Side-chain swaps in a nanobody against a Rhodothermus cytochrome c domain protein

The target was a cytochrome c domain-containing protein from Rhodothermus.

Target sequence: MLLLSLTLAACGGGSSSSTPQPSGSAAQTESGTAAQDPEALAAEIGPVKQVSLGEQIDAALAQQGEQLFNTYCTACHRLDERFIGPALRDVTKRRGPVYIMNVMLNPNGMIQRHPVMKQLVQEYGTMMTDMALSEEQARAILEYLRQVAENQ

Starting nanobody, numbered sequentially along the chain rather than by an antibody scheme: DVQLVESGGGSVQAGGSLRLSCAASGKTSSIRTMGWFRQAPGKEREGVAAGYTKAGSTYYADSVKGRFTVSLDNAENTVYLQMNSLKPEDTALYYCAAYVSGYYPRIRPKDYDYWGQGTQVTVSS

Co-folded model of the target and the binder:
Amino acid sequence: MLLLSLTLAACGGGSSSSTPQPSGSAAQTESGTAAQDPEALAAEIGPVKQVSLGEQIDAALAQQGEQLFNTYCTACHRLDERFIGPALRDVTKRRGPVYIMNVMLNPNGMIQRHPVMKQLVQEYGTMMTDMALSEEQARAILEYLRQVAENQ
Amino acid sequence: DVQLVESGGGSVQAGGSLRLSCAASGKTSSIRTMGWFRQAPGKEREGVAAGYTKAGSTYYADSVKGRFTVSLDNAENTVYLQMNSLKPEDTALYYCAAYVSGYYPRIRPKDYDYWGQGTQVTVSS
Repeated sequence: MLLLSLTLAACGGGSSSSTPQPSGSAAQTESGTAAQDPEALAAEIGPVKQVSLGEQIDAALAQQGEQLFNTYCTACHRLDERFIGPALRDVTKRRGPVYIMNVMLNPNGMIQRHPVMKQLVQEYGTMMTDMALSEEQARAILEYLRQVAENQ
Repeated sequence: DVQLVESGGGSVQAGGSLRLSCAASGKTSSIRTMGWFRQAPGKEREGVAAGYTKAGSTYYADSVKGRFTVSLDNAENTVYLQMNSLKPEDTALYYCAAYVSGYYPRIRPKDYDYWGQGTQVTVSS
């Protein structure tokens, strides 16, 4: 009766109270072009500013990412179908690497400030919670997601 | 509607360094990736390095990783290729290229919409 606290992967935790409209009166950051590009805006919001990618999938890193995906992500996500959140097999075809990293590492900032993430929260009616992933863990999950997008 | 002009090529001894520049003009706000390619005589054109122009994400071919660095100056719409520890096998015609779609810098020639004229790099032993 005492092991229920083991899984910290929470899904659908927050209510989306009246989120400010995306009316674009930026807080006077001089990065106006950043607000138009989804990757540049993600870099302004979250801790990851860039991702260095290799020509081929790093299979060892992707294997680590699979284990982490199964631990942290499958509470809300499936690869091939909508569950609580969107299907993730093709996410790297729809979203850039900085966006994906910062959704995992700063979901609250992305929900509040990124138009793509705000639209997803409205569409799915659920917020993604902060799972306290390290940057290394998020990078491994990204490599796994890159790998599954390339598998047939 | 996008023009790319390379510069900085030349001749250098093995172990030396060169810095290539590629200035973009025209409808440059549409560019998402700028990359470098090379073609040696008798060989196919191969990708070298690329950078995402709206953020700092990069991509390198394994053969140049650790020796070459791609960087971007968005204010000048210019991409650079810093080439260190040059080897005779780096001798090639180097091309700048750009494309306007996607969020992942890639080095496949078929993804690129615009191409420069090329600048020659010669590394002598």

All structures were predicted, and the effect of each swap was judged from computation rather than measured.

Trial 1 made V100G/D111Y in CDR3 of the starting nanobody, and the pair was predicted to stabilize the complex. Neither position held a steady contact with the target before or after, so the contacts did not explain the gain. Glycine allows more backbone conformations than valine, and tyrosine in place of aspartate removes a negative charge, so an indirect effect on the loop was possible. Neither swap could be credited alone. Both were kept, and this design became the parent, the running best on which further swaps were made.

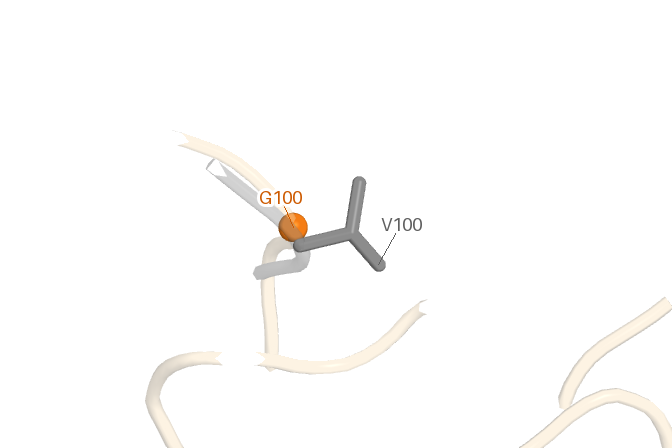
V100G, with no target residue near enough to draw; in the close-ups, old side chains are gray, new ones orange and target residues blue. Throughout, dashed lines are the polar contacts of just the one model drawn; the discussion ignores those that don't recur across predictions.

Trial 2, Y52H/Y99K, scored far below the parent. The binder's Tyr52, in CDR2, had hydrogen-bonded to the target's Asp37 and rested against both Asp37 and Glu39, while Tyr99, in CDR3, had no lasting contact. The variant could not be placed on the target with confidence. Histidine is shorter than tyrosine and may have failed to reach Asp37, but lysine at 99 could also have disturbed CDR3. Both swaps were dropped.

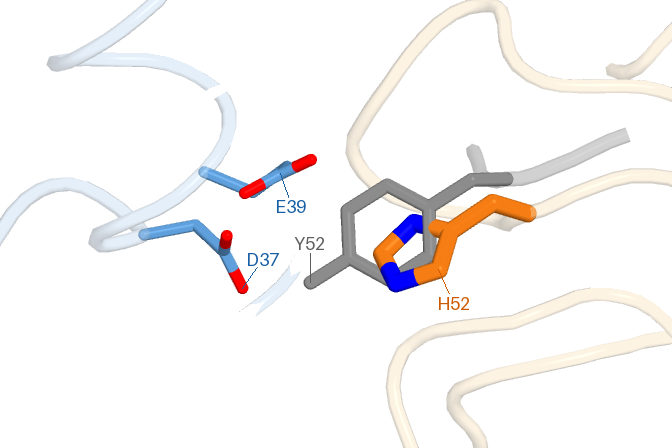
Y52H beside the target's Asp37 and Glu39.

Trial 3 tested Y104L in CDR3 and gave a large predicted loss. The binder's Tyr104 had lain against the target's Leu53, Thr92, Arg95, Gly96 and Pro97, with a hydrogen bond to the backbone of Arg95. With leucine there, no reliable binding arrangement emerged. Leucine is hydrophobic but has neither a broad, flat ring nor a hydroxyl, and this site probably needed one or both. Tyr104 stayed.

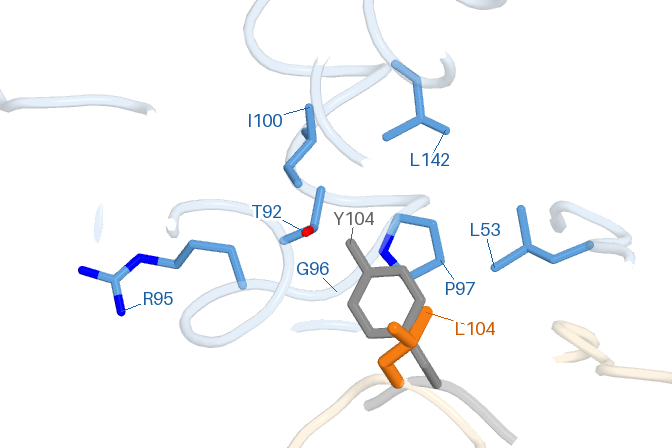
Y104L among the target's Leu53, Thr92, Arg95, Gly96 and Pro97.

In trial 4, K54S in CDR2 was predicted to destabilize the complex severely. The binder's Lys54 had leaned on the target's Asp37, and with serine the nanobody's position became uncertain. No salt bridge had been evident, but a long, positively charged side chain plausibly suited this acidic stretch better than a short, neutral one. The swap was not kept.

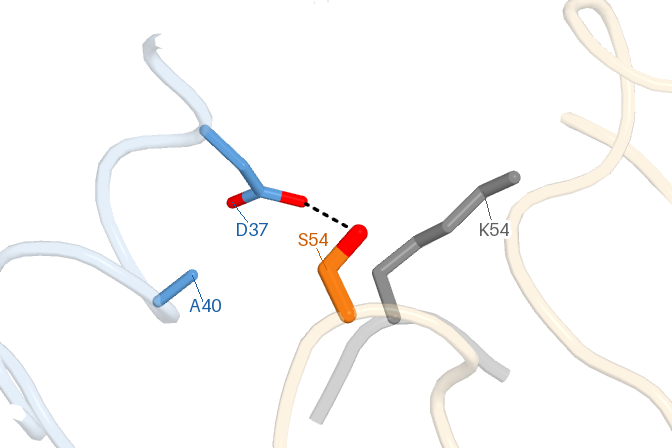
K54S near the target's Asp37 and Ala40.

Trial 5 combined K54S/Y104F and also scored far below the parent, again without a dependable model of the complex. Phenylalanine kept the ring at binder position 104 but lacked the hydroxyl that presumably bonded to the backbone of the target's Arg95. Because K54S had caused a large loss by itself, the result said little about that hydroxyl. Neither swap was carried forward.

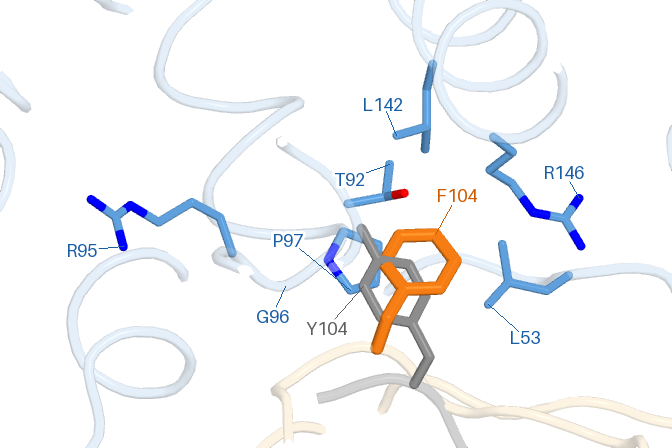
Y104F with the target's Leu53, Thr92, Arg95, Gly96 and Pro97.

Trial 6 introduced S57Y/Y104W, a pair expected to hurt considerably. The binder's Ser57, in CDR2, had hydrogen-bonded to the backbone of the target's Val51, and Tyr104 had sat against the Arg95 to Pro97 segment. The prediction settled on no trustworthy placement for the variant. Both new side chains were bulkier, so crowding was a reasonable guess, though it could not be assigned to either position. The parent was unchanged.

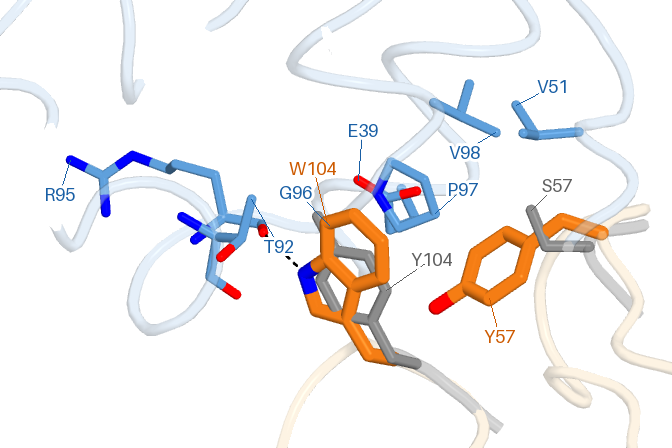
S57Y and Y104W with the target's Glu39, Val51, Thr92 and Arg95 to Val98.

For trial 7, Y52I/Y104F, the result was a large predicted loss. The binder's Tyr52 had bonded to the target's Asp37, and Tyr104 to the backbone of Arg95. Neither isoleucine nor phenylalanine can make such a side-chain hydrogen bond, which may be why the docking became unreliable. The two effects could not be separated, and both tyrosines were retained.

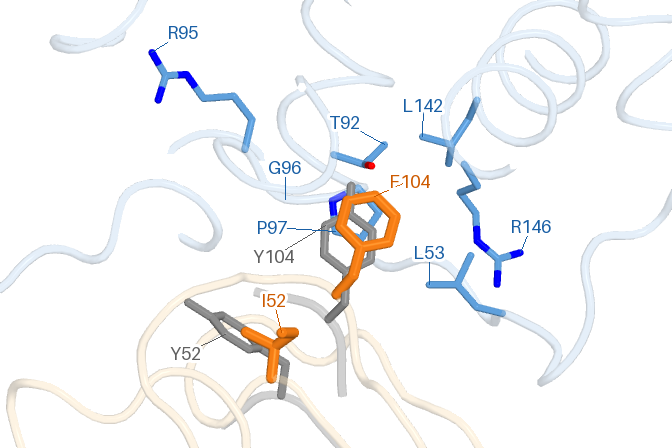
Y52I and Y104F, with target residues including Leu53, Thr92, Arg95 and Pro97.

Trial 8 made the single CDR3 swap Y103M, which was predicted to destabilize the complex strongly. In the parent, the binder's Tyr103 touched the target's Pro38 and Glu39 as well as Arg94, Arg95 and Gly96, bridging segments far apart in sequence. The methionine variant had no well-defined position on the target. A rigid aromatic ring probably spanned these segments in a way that a narrow, flexible chain could not. The swap was discarded.

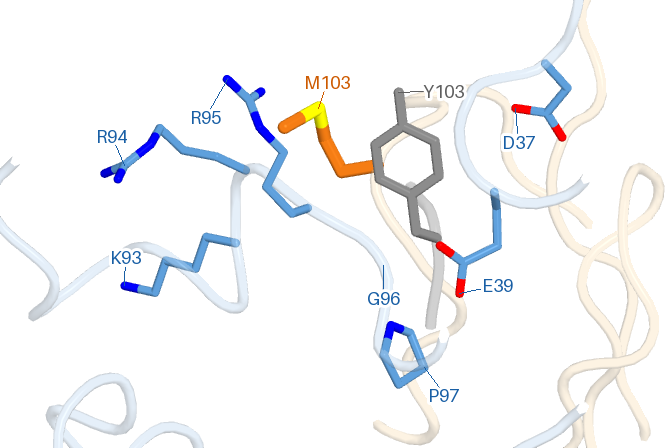
Y103M between the target's Asp37 and Glu39 and its Lys93 to Pro97 segment.

Trial 9, R32D in CDR1, scored far below the parent. The binder's Arg32 had only grazed the target's Asp37, yet the aspartate variant yielded no convincing complex. So light a contact hardly explained the size of the loss. The likelier cause was the charge reversal, which would put a negative group near the target's Asp37 and Glu39, although arginine may also have supported the nanobody's own loops. Arg32 was kept.

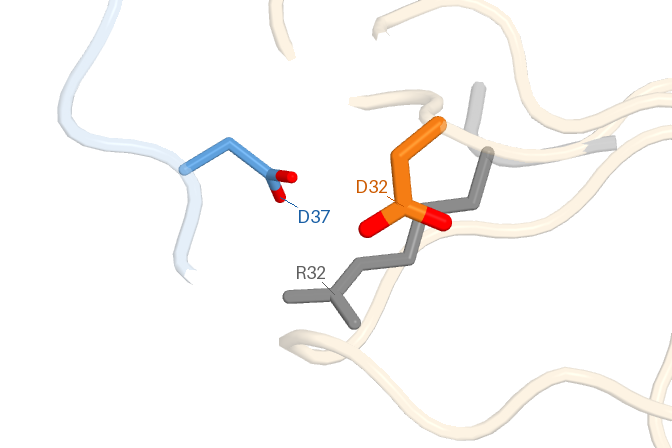
R32D near the target's Asp37.

In trial 10, G56T in CDR2 gave a predicted loss. The binder's Gly56 had lightly brushed the target's Lys49 and Gln50, and threonine added only faint contacts with Glu39 and Val51. Meanwhile, the binder's Ser57 lost its hydrogen bond to the backbone of Val51, and Tyr59 lost its bonds to the backbone of Gly54 and Glu55. A branched side chain here seemed to shift CDR2 out of its fit along the target's strand. Glycine remained.

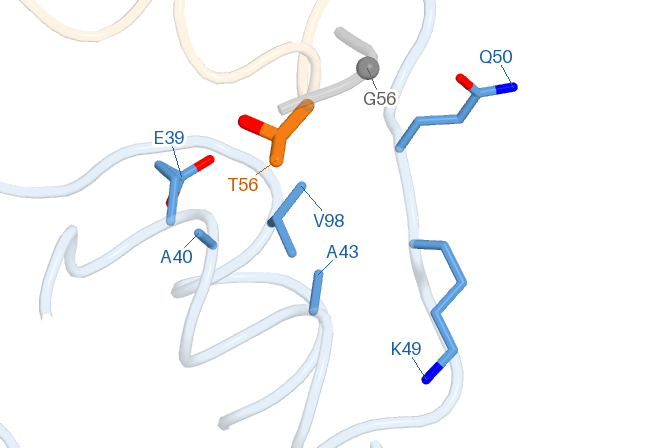
G56T with the target's Glu39, Lys49, Gln50 and Val98.

Trial 11 tested S57T, and it was predicted to stabilize the complex. The binder's Ser57 had bonded to the backbone of the target's Val51, whereas threonine nestled against the target's Leu53 and Pro97. Backbone hydrogen bonds appeared from the binder's Gly56 to Val51 and from its Tyr60 to Leu53. The binder's Tyr59 traded its bond to the backbone of Glu55 for one to the target's Arg146. In addition, the binder's Asp62 no longer sat close to the like-charged Glu55, and Tyr103 lost touch with the target's Arg94. Threonine's extra methyl group probably suited the small nonpolar patch, and its preference for extended backbone may have helped CDR2 pair with the target's strand. This design became the parent.

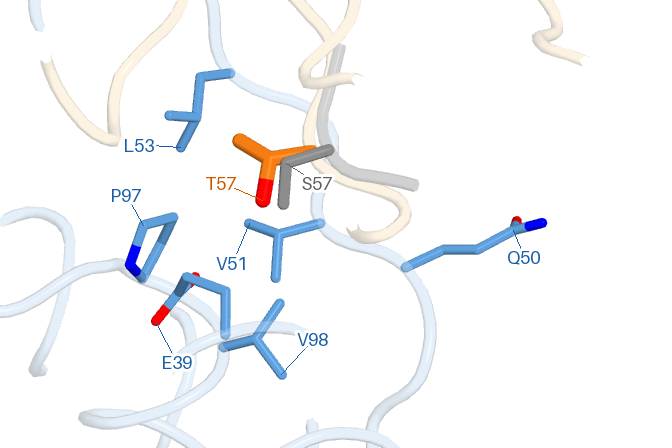
S57T beside the target's Val51, Leu53 and Pro97.

Trial 12 applied K54S/Y112F to the new parent and scored far below it. The binder's Ser54 kept the contact that lysine had made with the target's Asp37 and added a hydrogen bond to it. Position 112, in CDR3, had no steady contact as either tyrosine or phenylalanine. The contacts alone therefore did not account for the loss, though the missing positive charge may have contributed. Both swaps were dropped.

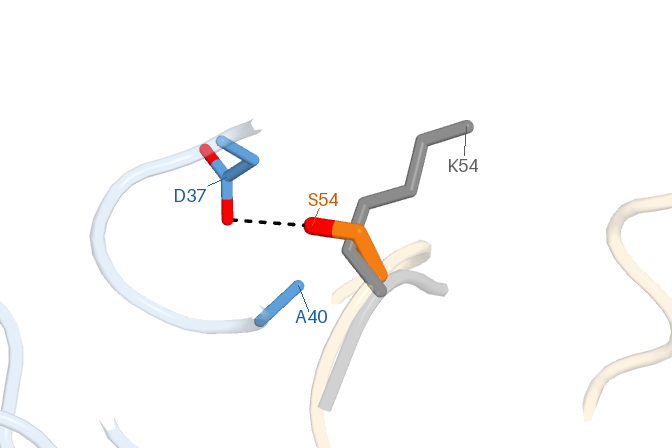
K54S with the target's Asp37 and Ala40.

Trial 13 made K54S alone on the same parent, and it was expected to hurt. Serine hydrogen-bonded to the target's Asp37 but did not rest against it as lysine had, and the binder's Tyr59 lost its bond to the target's Arg146. Serine had now scored below lysine in two different parents, suggesting that length or charge mattered more here than a new hydrogen bond. The loss was smaller than in trial 12, so Y112F probably carried a cost of its own. Lys54 stayed.

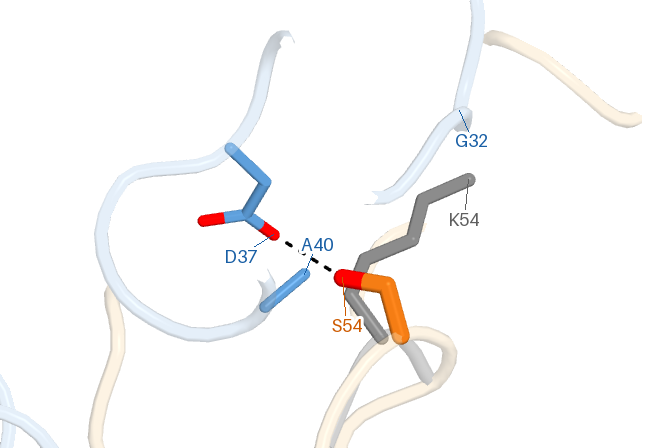
K54S near the target's Gly32, Asp37 and Ala40.

Trial 14, G56N, was predicted to destabilize the complex. In this parent, the binder's Gly56 made backbone hydrogen bonds with the target's Lys49 and Val51. Asparagine kept the Val51 bond and both touched and bonded to Gln50, but the Lys49 bond disappeared. The bonds from the binder's Tyr59 to Arg146 and Tyr60 to Leu53 went as well. Together with G56T, this suggested that the loop fitted the target's backbone best with no side chain at 56. The swap was not kept.

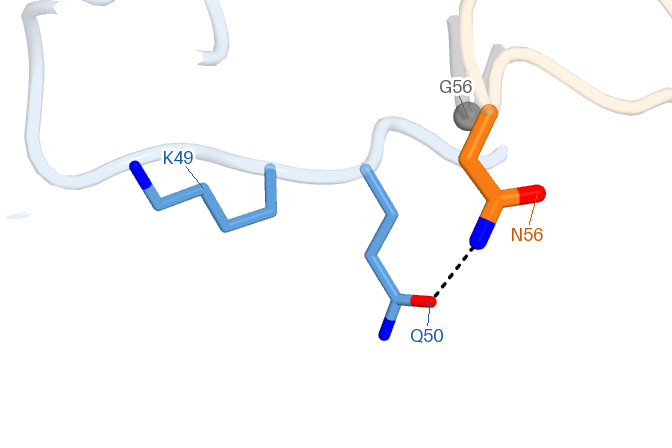
G56N beside the target's Lys49 and Gln50.

Trial 15 made Y59L in CDR2 and gave a large predicted gain. The binder's Tyr59 had lain against the target's Leu53, Gly54 and Glu55 and bonded to Arg146. Leucine covered the same Leu53 to Glu55 stretch without the Arg146 bond, and the backbone bond from the binder's Tyr60 to Leu53 was also lost. Evidently neither bond was essential, which made them weak explanations for the losses in trials 13 and 14. With no new contact to explain the gain, a better fit of the compact, nonpolar side chain could only be inferred. The swap was kept.

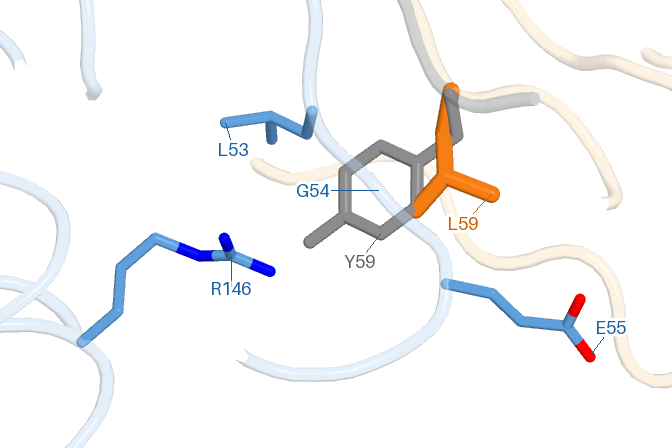
Y59L with the target's Leu53, Gly54, Glu55 and Arg146.

The best design overall carried S57T/Y59L/V100G/D111Y. It scored far above the starting nanobody, and its interface was predicted with confidence.

Final sequence: DVQLVESGGGSVQAGGSLRLSCAASGKTSSIRTMGWFRQAPGKEREGVAAGYTKAGTTLYADSVKGRFTVSLDNAENTVYLQMNSLKPEDTALYYCAAYGSGYYPRIRPKYYDYWGQGTQVTVSS

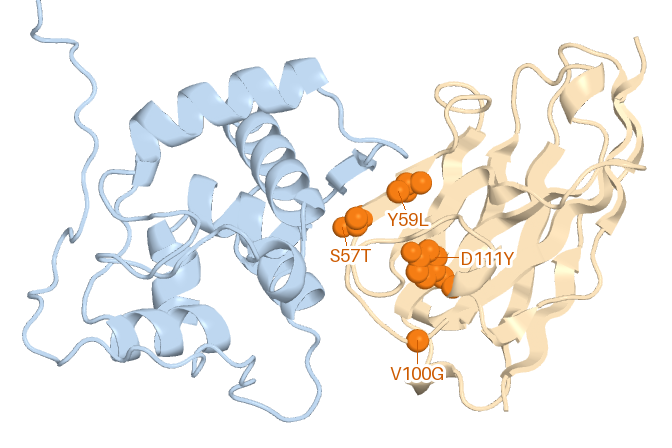
The whole final complex, with the target in pale blue, the binder in pale orange and the side chains that differ from the start as orange spheres.

Taken together, the predictions favored a binder whose CDR2 ran closely along the target from Lys49 to Glu55, with backbone hydrogen bonds from Gly56 and Thr58. That stretch did best with glycine at binder position 56, threonine at 57 against the target's Leu53 and Pro97, and leucine at 59. The binder's Ile107 added contact with Glu55.

Over the target's Arg95 and Gly96, the predictions favored tyrosine at binder positions 103 and 104. Nonaromatic replacements were strongly disfavored at both, while other aromatics at 104 were tested only alongside other swaps. Near the target's acidic Asp37 and Glu39, they favored the binder's positively charged Lys54 and Arg32, and Tyr52 appeared worth keeping, though it was never changed alone. Gly100 and Tyr111 were favored as a pair, without steady target contact. The changes to avoid were a negative charge near Asp37, a short side chain at 54, an added side chain at 56, and loss of the rings at 103 and 104, even where a swap offered a new hydrogen bond.